Scientist: The target is the molybdopterin synthase catalytic subunit: MDLVALSRAKLSADAVCDSVGCPSCGATAVFVGTTRDNFEGKKVLQLEYEAYVPMAELELKKICTSIRERWPAVKHISIHHRLGVVPVTEASVIIGISSPHRTESLDAVKFCIDSLKATVPIWKKELYENEEPCWKENKECVWSEGIKE

The starting minibinder is: GSSSSSSSSSSSSSIRKQAQKLQEEFKESFIGEADEFLREEGVDPDDPSEFTDEHAEIVSRIFKKHTKAYKKKKKELLSSQ

Folding the sequences together gives this model.
């Protein structure tokens, strides 16, 4: 079972783990990407994600196909990426992959997140404490309108 | 406001803003080309149920092209030392 989702709702690692549960699987590997409160000495308040949604979903499905070609023993794959504002400590992405033995699920999860970052049209904007927002005229920079002084 | 107190990071702040602008240009140029292709095919870019595997492959090639161009520009920006 392959489940790929882009969601504006808060992601749940427990829900992802449950969705890939399998009686014949002795392993589930999970990756959770979260917003840290710092980057290069500056305090990060939040991240904001945008996607080219139809393409992003199709690329996520292609990643699932690639995983199954490389690791035929993989049972279930679940890939969830959050869109919109992701506050500090909340997850932007959760990946769960189940397999009979741990090597396949661990390797597949690493491949999945690396491939996602390389091929999926998702963009990230960081809002830092005590910085002016990146904006021009309201007509020219639509996605920066969510950043306030 | 505290621009006068951030003198030690002014060079890195400028590079960060330039890198962000490159990412914005990448996003806009990719979306523009992808949307134009899909509309020429009679496909609403906002309706994924209309996407065929062939449409996805072509849009993927467009994305890879723009990604390559972006990575080249970003590498040049970071190596301008």
């Amino acid at each position: 079972m392959d489940l790929v989702a882009l969601s504006r709702a808060k992601l749940s690692a427990d829900a992802v783990c449950d969705s890939v549960g399998c009686p014949s699987c002795g392993a589930t590997a999970v990756f959770v990407g979260t917003t840290r409160d710092n980057f290069e000495g500056k305090k990060v308040l939040q991240l904001e994600y945008e996607a080219y949604v139809p393409m992003a979903e199709l690329e996520l499905k292609k990643i699932c196909t690639s995983i199954r070609e490389r690791w035929p023993a993989v049972k279930h794959i679940s890939i969830h990426h959050r869109l919109g504002v992701v506050p500090v400590t909340e997850a932007s992405v959760i990946i769960g992959i189940s397999s009979p033995h741990r090597t396949e699920s661990l390797d597949a999860v690493k491949f999945c997140i690396d491939s996602l970052k390389a091929t999926v049209p998702i963009w990230k904007k960081e809002l830092y404490e005590n910085e002016e927002p990146c904006w021009k005229e309201n007509k020219e920079c639509v996605w920066s309108e969510g950043i306030k002084e | 406001g505290s621009s006068s107190s951030s003198s030690s990071s002014s060079s890195s702040s400028s590079i960060r803003k330039q890198a962000q602008k490159l990412q914005e240009e990448f996003k806009e140029s990719f979306i523009g080309e992808a949307d134009e292709f899909l509309r020429e095919e009679g496909v609403d870019p906002d309706d994924p149920s209309e996407f065929t595997d062939e449409h996805a492959e072509i849009v993927s090639r467009i994305f890879k092209k723009h990604t390559k161009a972006y990575k080249k520009k970003k590498k040049e920006l970071l190596s301008s030392q």

Colleague: All structures and binding outcomes here are computed predictions rather than measurements.

Scientist: The first trial combines p.Phe26Tyr, p.Ala34Phe, p.Leu38Phe and p.Val59Lys in the binder. Is this variant predicted to bind more strongly?

Colleague: No, more weakly, with no reliable placement on the target. In the starting design, Ala34 rests against target Tyr52 and Val59 against target Met55. Added bulk or charge may disturb those spots, but no mutation can be singled out.

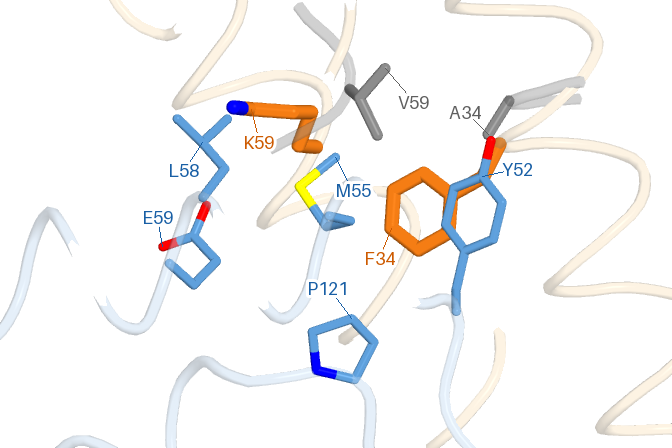
Binder mutations p.Val59Lys and p.Ala34Phe near target Tyr52 and Met55, with old side chains gray, new ones orange and target residues blue. Dashes in these pictures mark polar contacts in a single prediction; only those that persist from model to model count as bonds in the text.

Scientist: Is predicted binding preserved, improved or reduced following p.Asp46Glu, p.Phe51Trp and p.Ala56Ser?

Colleague: Improved, making this the current lead. Loop residue Phe51 covers target Pro54 and Leu58, and the larger tryptophan also reaches Tyr52 and Met55. Glu46 and Ser56 only graze the target. Broader hydrophobic coverage plausibly helps, though the mutations come together and the binder also repositions.

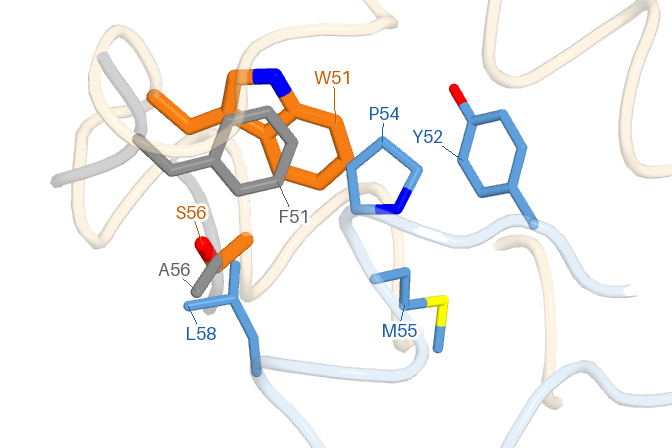
Mutations p.Phe51Trp and p.Ala56Ser beside target Tyr52, Pro54, Met55 and Leu58.

Scientist: Does modelled binding survive p.Ser13Tyr, p.Leu38Lys, p.Pro48Phe and p.Phe63Leu intact?

Colleague: No, it weakens greatly, and no dependable complex emerges. In the current lead, Pro48 meets target Pro54 and Leu58, while Phe63, on the second helix, lies against target Met55, Thr119, Val120 and Pro121. Leucine may underfill that site, though the other mutations could be responsible.

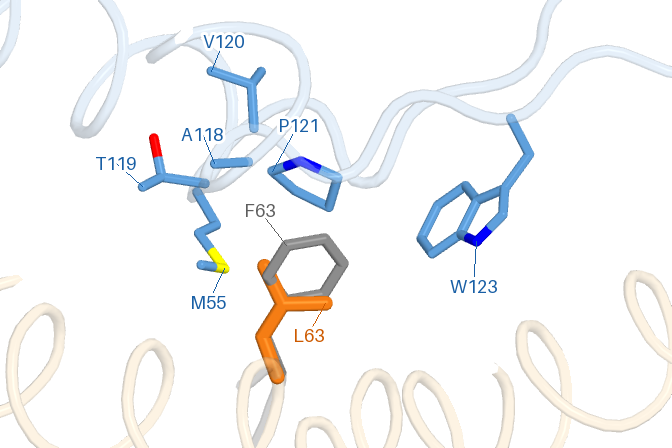
Mutation p.Phe63Leu, overlaid on the earlier pose, near target Met55 and Pro121.

Scientist: Do p.Ser9Glu, p.Gln23Val, p.Pro48Ala and p.Phe63Trp make a stronger predicted binder?

Colleague: Yes, and all join the current lead. Trp63 reaches target Trp123 and hydrogen-bonds to the backbone of target Thr119, which phenylalanine's ring cannot do. Val23 stays against target Trp123 but gives up glutamine's bond to the target's Lys124 backbone. Ala48 keeps proline's contacts, and Glu9 makes none. Credit remains shared.

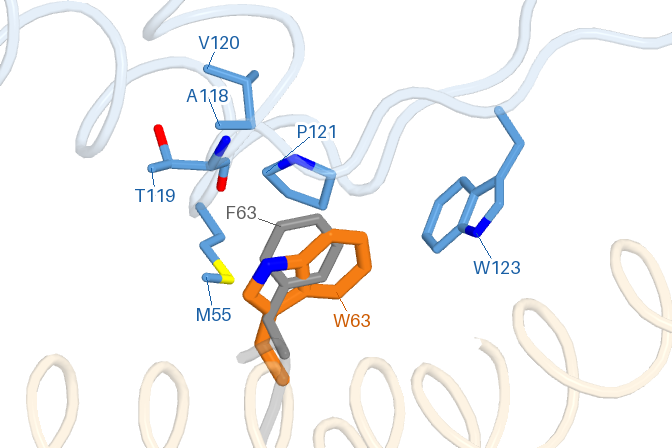
Mutation p.Phe63Trp among target Met55, Thr119, Pro121 and Trp123.

Scientist: Is computed binding preserved, improved or reduced with p.Ser12Gln, p.Ser13Gln and p.Lys27Trp?

Colleague: Sharply reduced. Lys27, on the first helix, forms a salt bridge with target Glu50. Tryptophan touches more residues but cannot pair with that charge. The binder moves, Phe30 and Ile31 lose target Trp123, and Ile31 also loses target Tyr52. The glutamines make no lasting contact, so I suspect position 27.

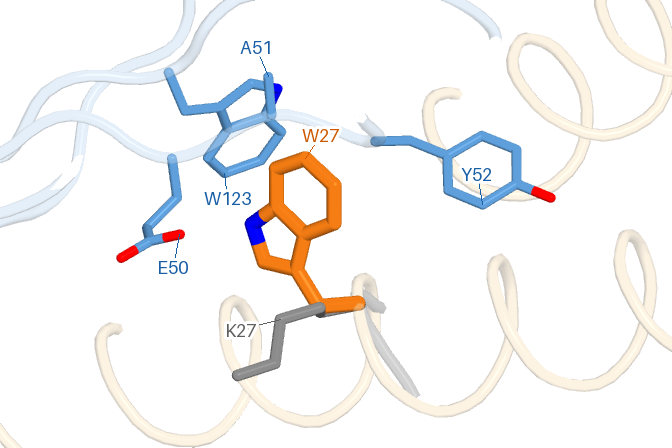
Mutation p.Lys27Trp near target Glu50, Tyr52 and Trp123, with the old binder overlaid on the new pose.

Scientist: Does predicted binding survive p.Leu38Glu intact?

Colleague: No, it falls steeply, leaving no trustworthy placement. Leu38 only brushes target Tyr52, so its contacts don't explain the loss. Perhaps leucine supports the binder's own fold in a way a charged side chain cannot.

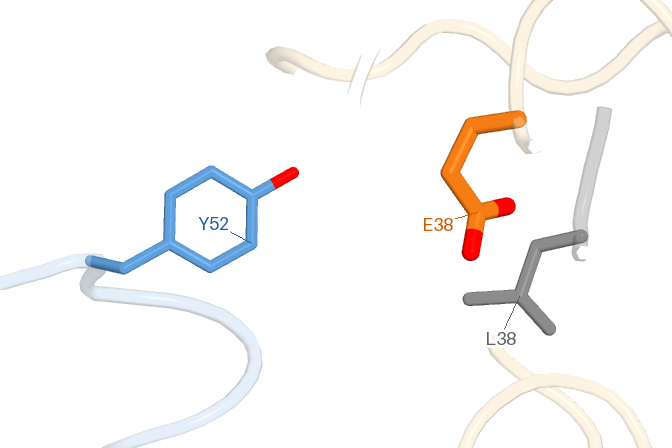
Mutation p.Leu38Glu near target Tyr52.

Scientist: Is the p.Val59Leu variant expected to bind more strongly?

Colleague: Yes, and it becomes the current lead. Both side chains touch target Met55, but leucine reaches farther and generally suits a helix better. The binder resettles, with Ser56 and Ser60 hydrogen-bonding to target Lys62 and Asp35 leaning against target Tyr52. A modest increase in size seems to seat this region better.

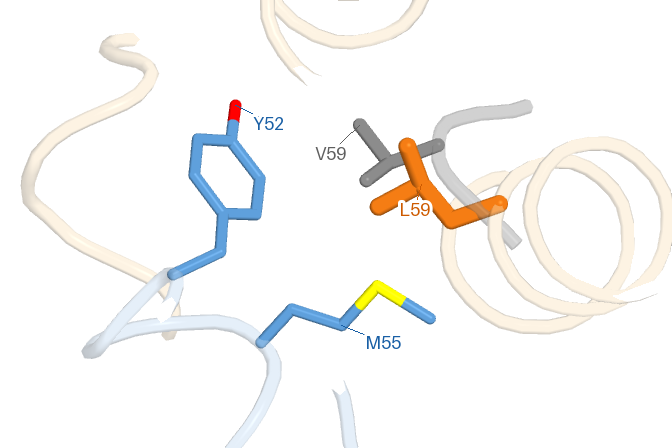
Mutation p.Val59Leu beside target Tyr52 and Met55.

Scientist: Is modelled binding preserved, improved or reduced following p.Glu9Lys?

Colleague: Preserved, so the current lead stands. Neither side chain holds a contact with the target, which probably explains why reversing the charge matters so little.

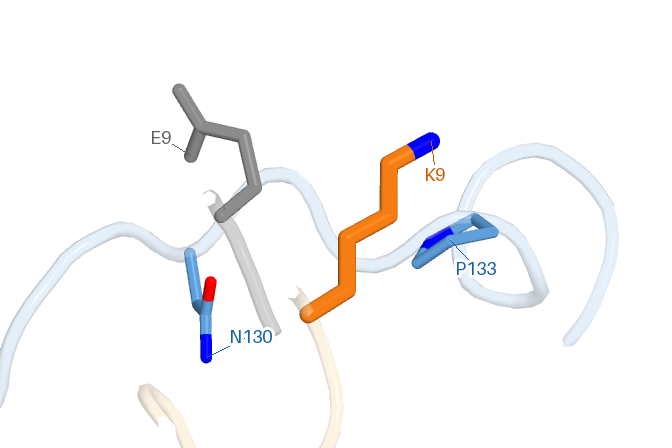
Mutation p.Glu9Lys with target Asn130 and Pro133.

Scientist: Does computed binding survive p.Ser12Ala, p.Glu40Gly, p.Thr52Ser and p.Trp63Phe intact?

Colleague: Yes, intact, but without a gain to carry forward. Binder positions 12, 40 and 52 stay clear of the target. Phenylalanine gives up Trp63's contact with target Trp123 and its backbone hydrogen bond, now to target Ala118. It picks up target Met55 and still covers Thr119 through Pro121, so either aromatic ring appears workable.

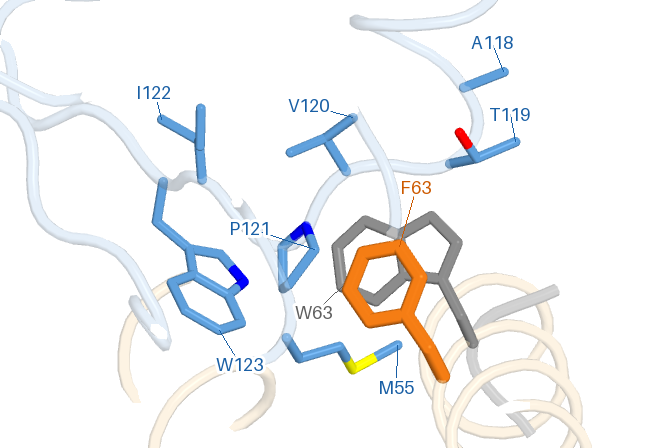
Mutation p.Trp63Phe near target Met55, Ala118, Pro121 and Trp123.

Scientist: Is p.Ser13Arg predicted to give a stronger binder?

Colleague: No, it binds about as well in the model. Serine skims target Glu131, and arginine lies against it without forming a salt bridge. That peripheral contact apparently adds little, and serine stays.

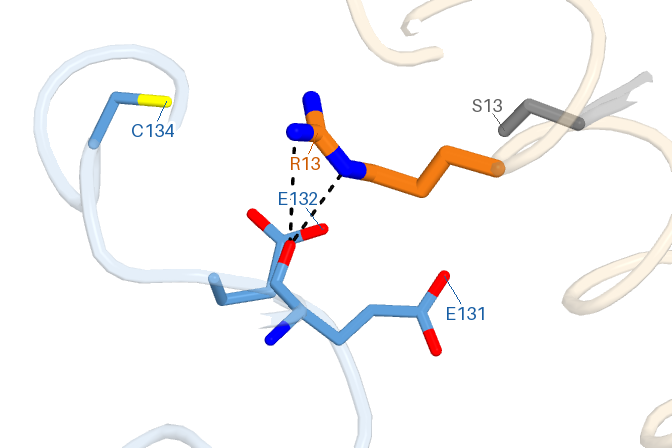
Mutation p.Ser13Arg near target Glu131 and Glu132.

Scientist: Is expected binding preserved, improved or reduced with p.Glu50Gln in the binder's loop?

Colleague: Preserved, and the current lead is unchanged. The binder shifts, but neither side chain engages the target, so this charge looks dispensable.

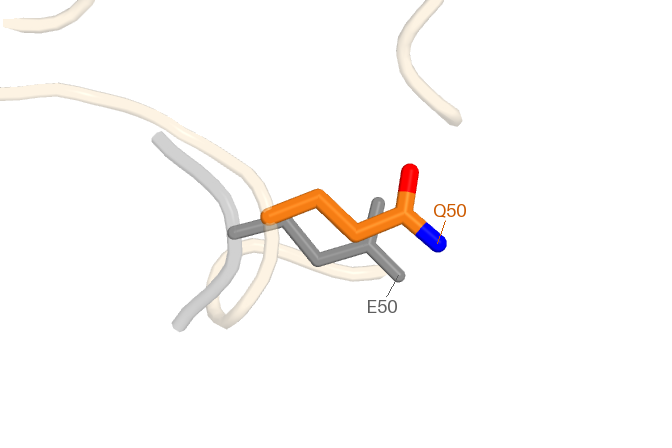
Binder mutation p.Glu50Gln, with no target residue close enough to draw.

Scientist: Does predicted binding survive p.Arg16Val, p.Pro45Trp, p.Glu46Ile and p.Trp63Val intact?

Colleague: No, it weakens severely, with no convincing docked structure. Arg16 normally pairs with target Glu131, while Pro45 and Glu46 sit at the fringe near target Pro54. Valine is probably too small to replace Trp63 across target Thr119, Val120, Pro121 and Trp123. That echoes the leucine variant, though neither isolates position 63.

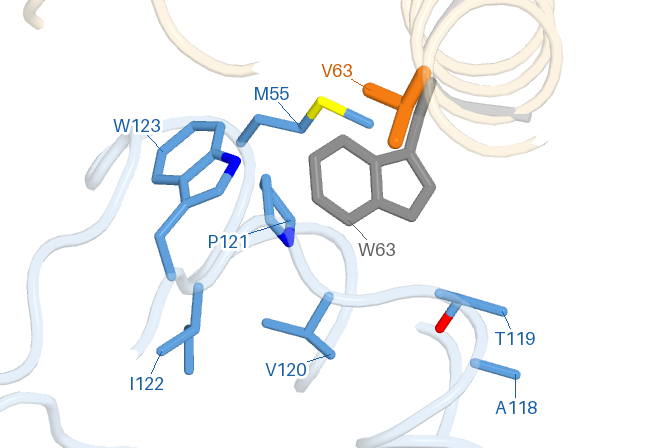
Mutation p.Trp63Val, overlaid on the earlier pose, near target Thr119, Pro121 and Trp123.

Scientist: Do p.Phe26Arg, p.Lys27Ser, p.Phe30Met and p.Ser60Thr give a stronger computed binder?

Colleague: No, a far weaker one, whose position is uncertain. Phe26 and Phe30 both lie against target Trp123, and Phe30 also meets target Tyr52 and Met55. Those rings go, along with Lys27's salt bridge, while threonine may disturb Ser60's bonds to target Glu59 and Lys62. Any of these could contribute.

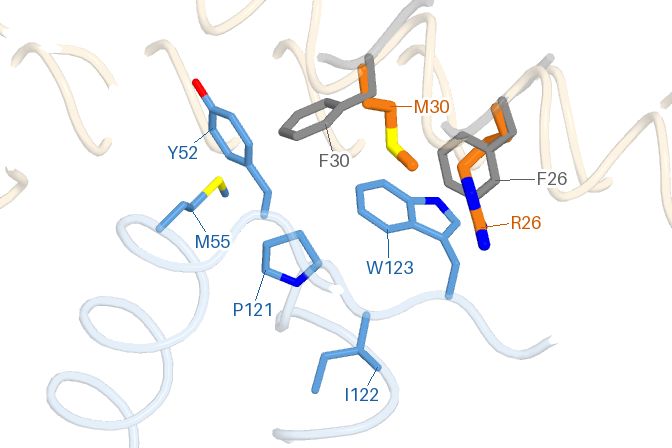
Mutations p.Phe30Met and p.Phe26Arg, overlaid on the earlier pose, near target Tyr52, Met55 and Trp123.

Scientist: Is predicted binding preserved, improved or reduced following p.Lys74Arg?

Colleague: Preserved, so lysine stays. The swap keeps a positive charge on a stretch of the second helix where neither residue settles against the target.

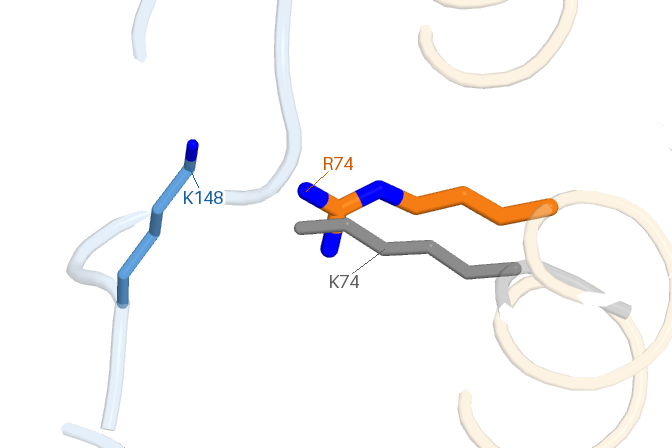
Mutation p.Lys74Arg with target Lys148.

Scientist: Does modelled binding survive p.Glu9Thr, p.Gln20Ile, p.Asp47Ile and p.Leu59Trp intact?

Colleague: No, it drops substantially. Trp59 reaches beyond target Met55 to Tyr52, Glu59 and Pro121, but the binder shifts. Arg16 loses target Tyr128 and Glu131, and position 20 loses target Lys125. Where leucine fits, tryptophan may be bulky enough to displace the binder, although this trial cannot separate the mutations.

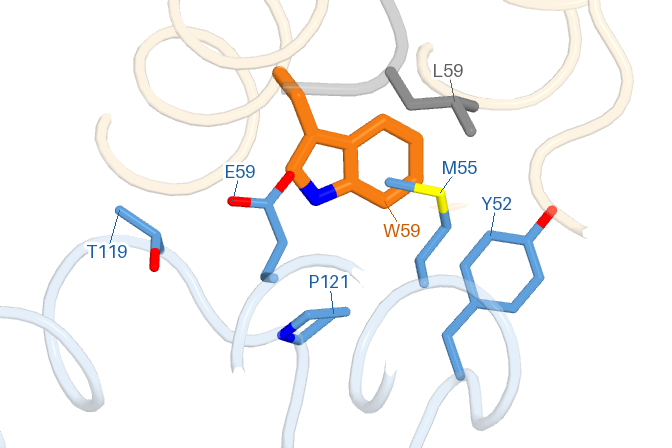
Mutation p.Leu59Trp among target Tyr52, Met55, Glu59 and Pro121.

Scientist: Is the variant with p.Ser12Glu, p.Gln20Ser, p.Glu46Gln and p.Ser60Asn a stronger predicted binder?

Colleague: No, it's weaker. Ser20 lacks glutamine's contact with target Lys125, and Asn60 keeps the hydrogen bond to target Glu59 but not to Lys62. Trp63 also loses its backbone bond as the binder moves. Positions 12 and 46 change little in their contacts, so the small losses elsewhere may be adding up.

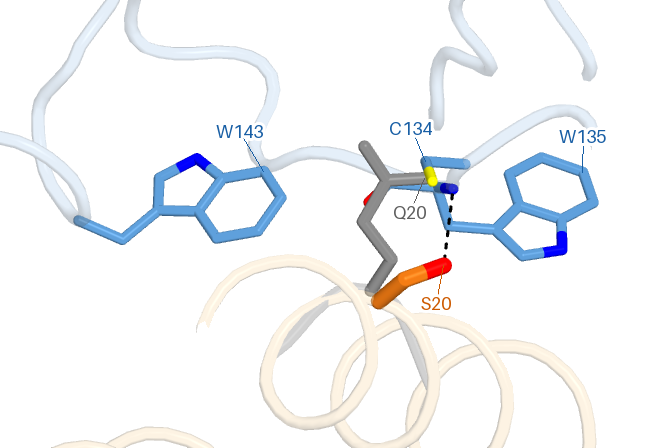
Mutation p.Gln20Ser with target Cys134, Trp135 and Trp143, the old binder overlaid on the new pose.

Scientist: Is computed binding preserved, improved or reduced with p.Gln20Arg?

Colleague: Preserved, and glutamine is kept. Arginine leaves target Lys125 and just grazes target Glu140. The binder's Val23 and Glu24 pick up Lys125, the latter through a salt bridge, but Lys27 comes near that same positive charge. The gains and costs may cancel.

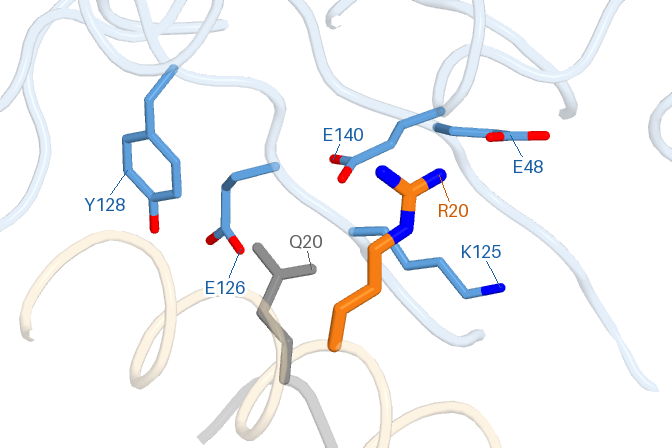
Mutation p.Gln20Arg near target Lys125 and Glu140.

Scientist: Does expected binding survive p.Glu9Asp, p.Lys27Leu, p.Phe30Lys and p.Ala34Lys intact?

Colleague: No, it weakens drastically, and no credible complex forms. Leucine cannot make Lys27's salt bridge, and lysines replace the nonpolar residues facing target Tyr52, Met55 and Trp123. Burying charge there is probably costly, though the individual effects are unresolved.

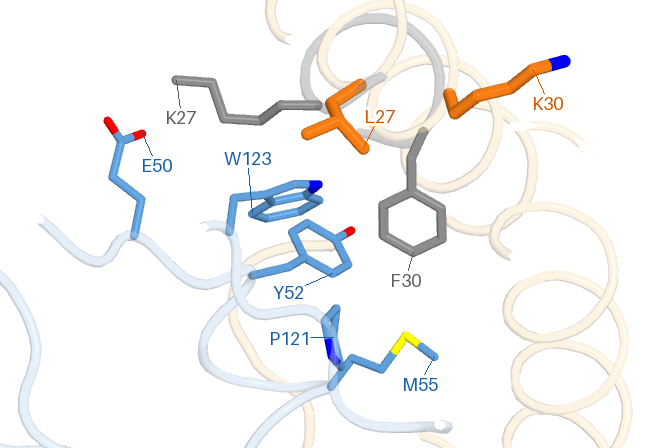
Mutations p.Lys27Leu and p.Phe30Lys, overlaid on the earlier pose, near target Glu50, Tyr52 and Trp123.

Scientist: Is the p.Arg16Leu variant predicted to bind more strongly?

Colleague: No, about as well, so arginine stays. Leucine keeps the contact with target Tyr128 and loses the salt bridge to target Glu131, but also removes a positive charge near target Lys42. Binder Glu24 meanwhile pairs with target Lys125. These changes may offset one another.

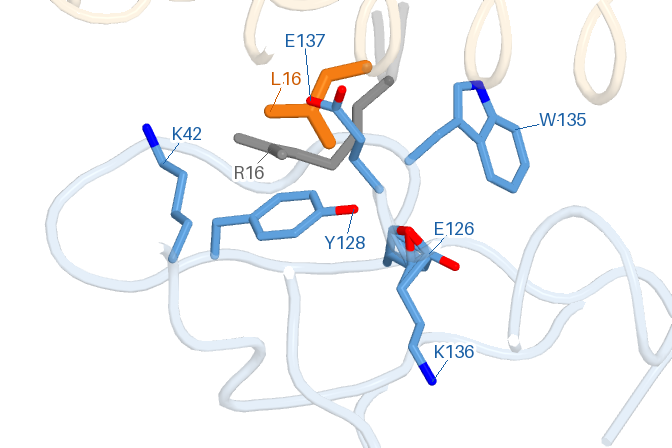
Mutation p.Arg16Leu near target Lys42 and Tyr128, with the old binder overlaid on the new pose.

Scientist: Which design comes out best overall?

Colleague: The current lead, carrying p.Ser9Glu, p.Gln23Val, p.Asp46Glu, p.Pro48Ala, p.Phe51Trp, p.Ala56Ser, p.Val59Leu and p.Phe63Trp. It is predicted to bind far better than the start, with a confidently modelled interface. Its sequence is: GSSSSSSSESSSSSIRKQAQKLVEEFKESFIGEADEFLREEGVDPEDASEWTDEHSEILSRIWKKHTKAYKKKKKELLSSQ

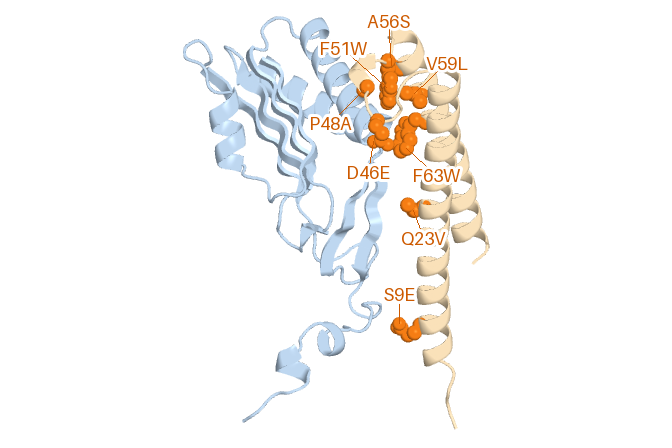
The final complex, with the target pale blue, the binder pale orange and side chains that differ from the start as orange spheres.

Scientist: What does this target want from a binder?

Colleague: The predictions favor a fitted hydrophobic face over target Tyr52, Pro54, Met55, Leu58, Pro121 and Trp123. The binder's first helix supplies aromatic Phe26 and Phe30, alongside nonpolar Val23, Ile31 and Ala34. Its loop supplies Trp51. Its second helix does best with a medium-sized leucine at 59, the only improvement isolated to one mutation, and tryptophan or phenylalanine at 63.

Around that face, they favor polar partners: binder Lys27 for target Glu50, Asp35 for target Tyr52, and Ser56 and Ser60 for target Lys62, with Ser60 also bonding to target Glu59. Binder positions 9, 13, 16, 20, 50 and 74 tolerate the single substitutions tried.

They argue against glutamate in place of Leu38, despite its slight target contact. Less certainly, because these changes come in groups, they disfavor charge within the hydrophobic face, nonaromatic residues at 63, replacing Lys27, and oversized rings at 27 or 59, where touching more of the target accompanies weaker predicted binding.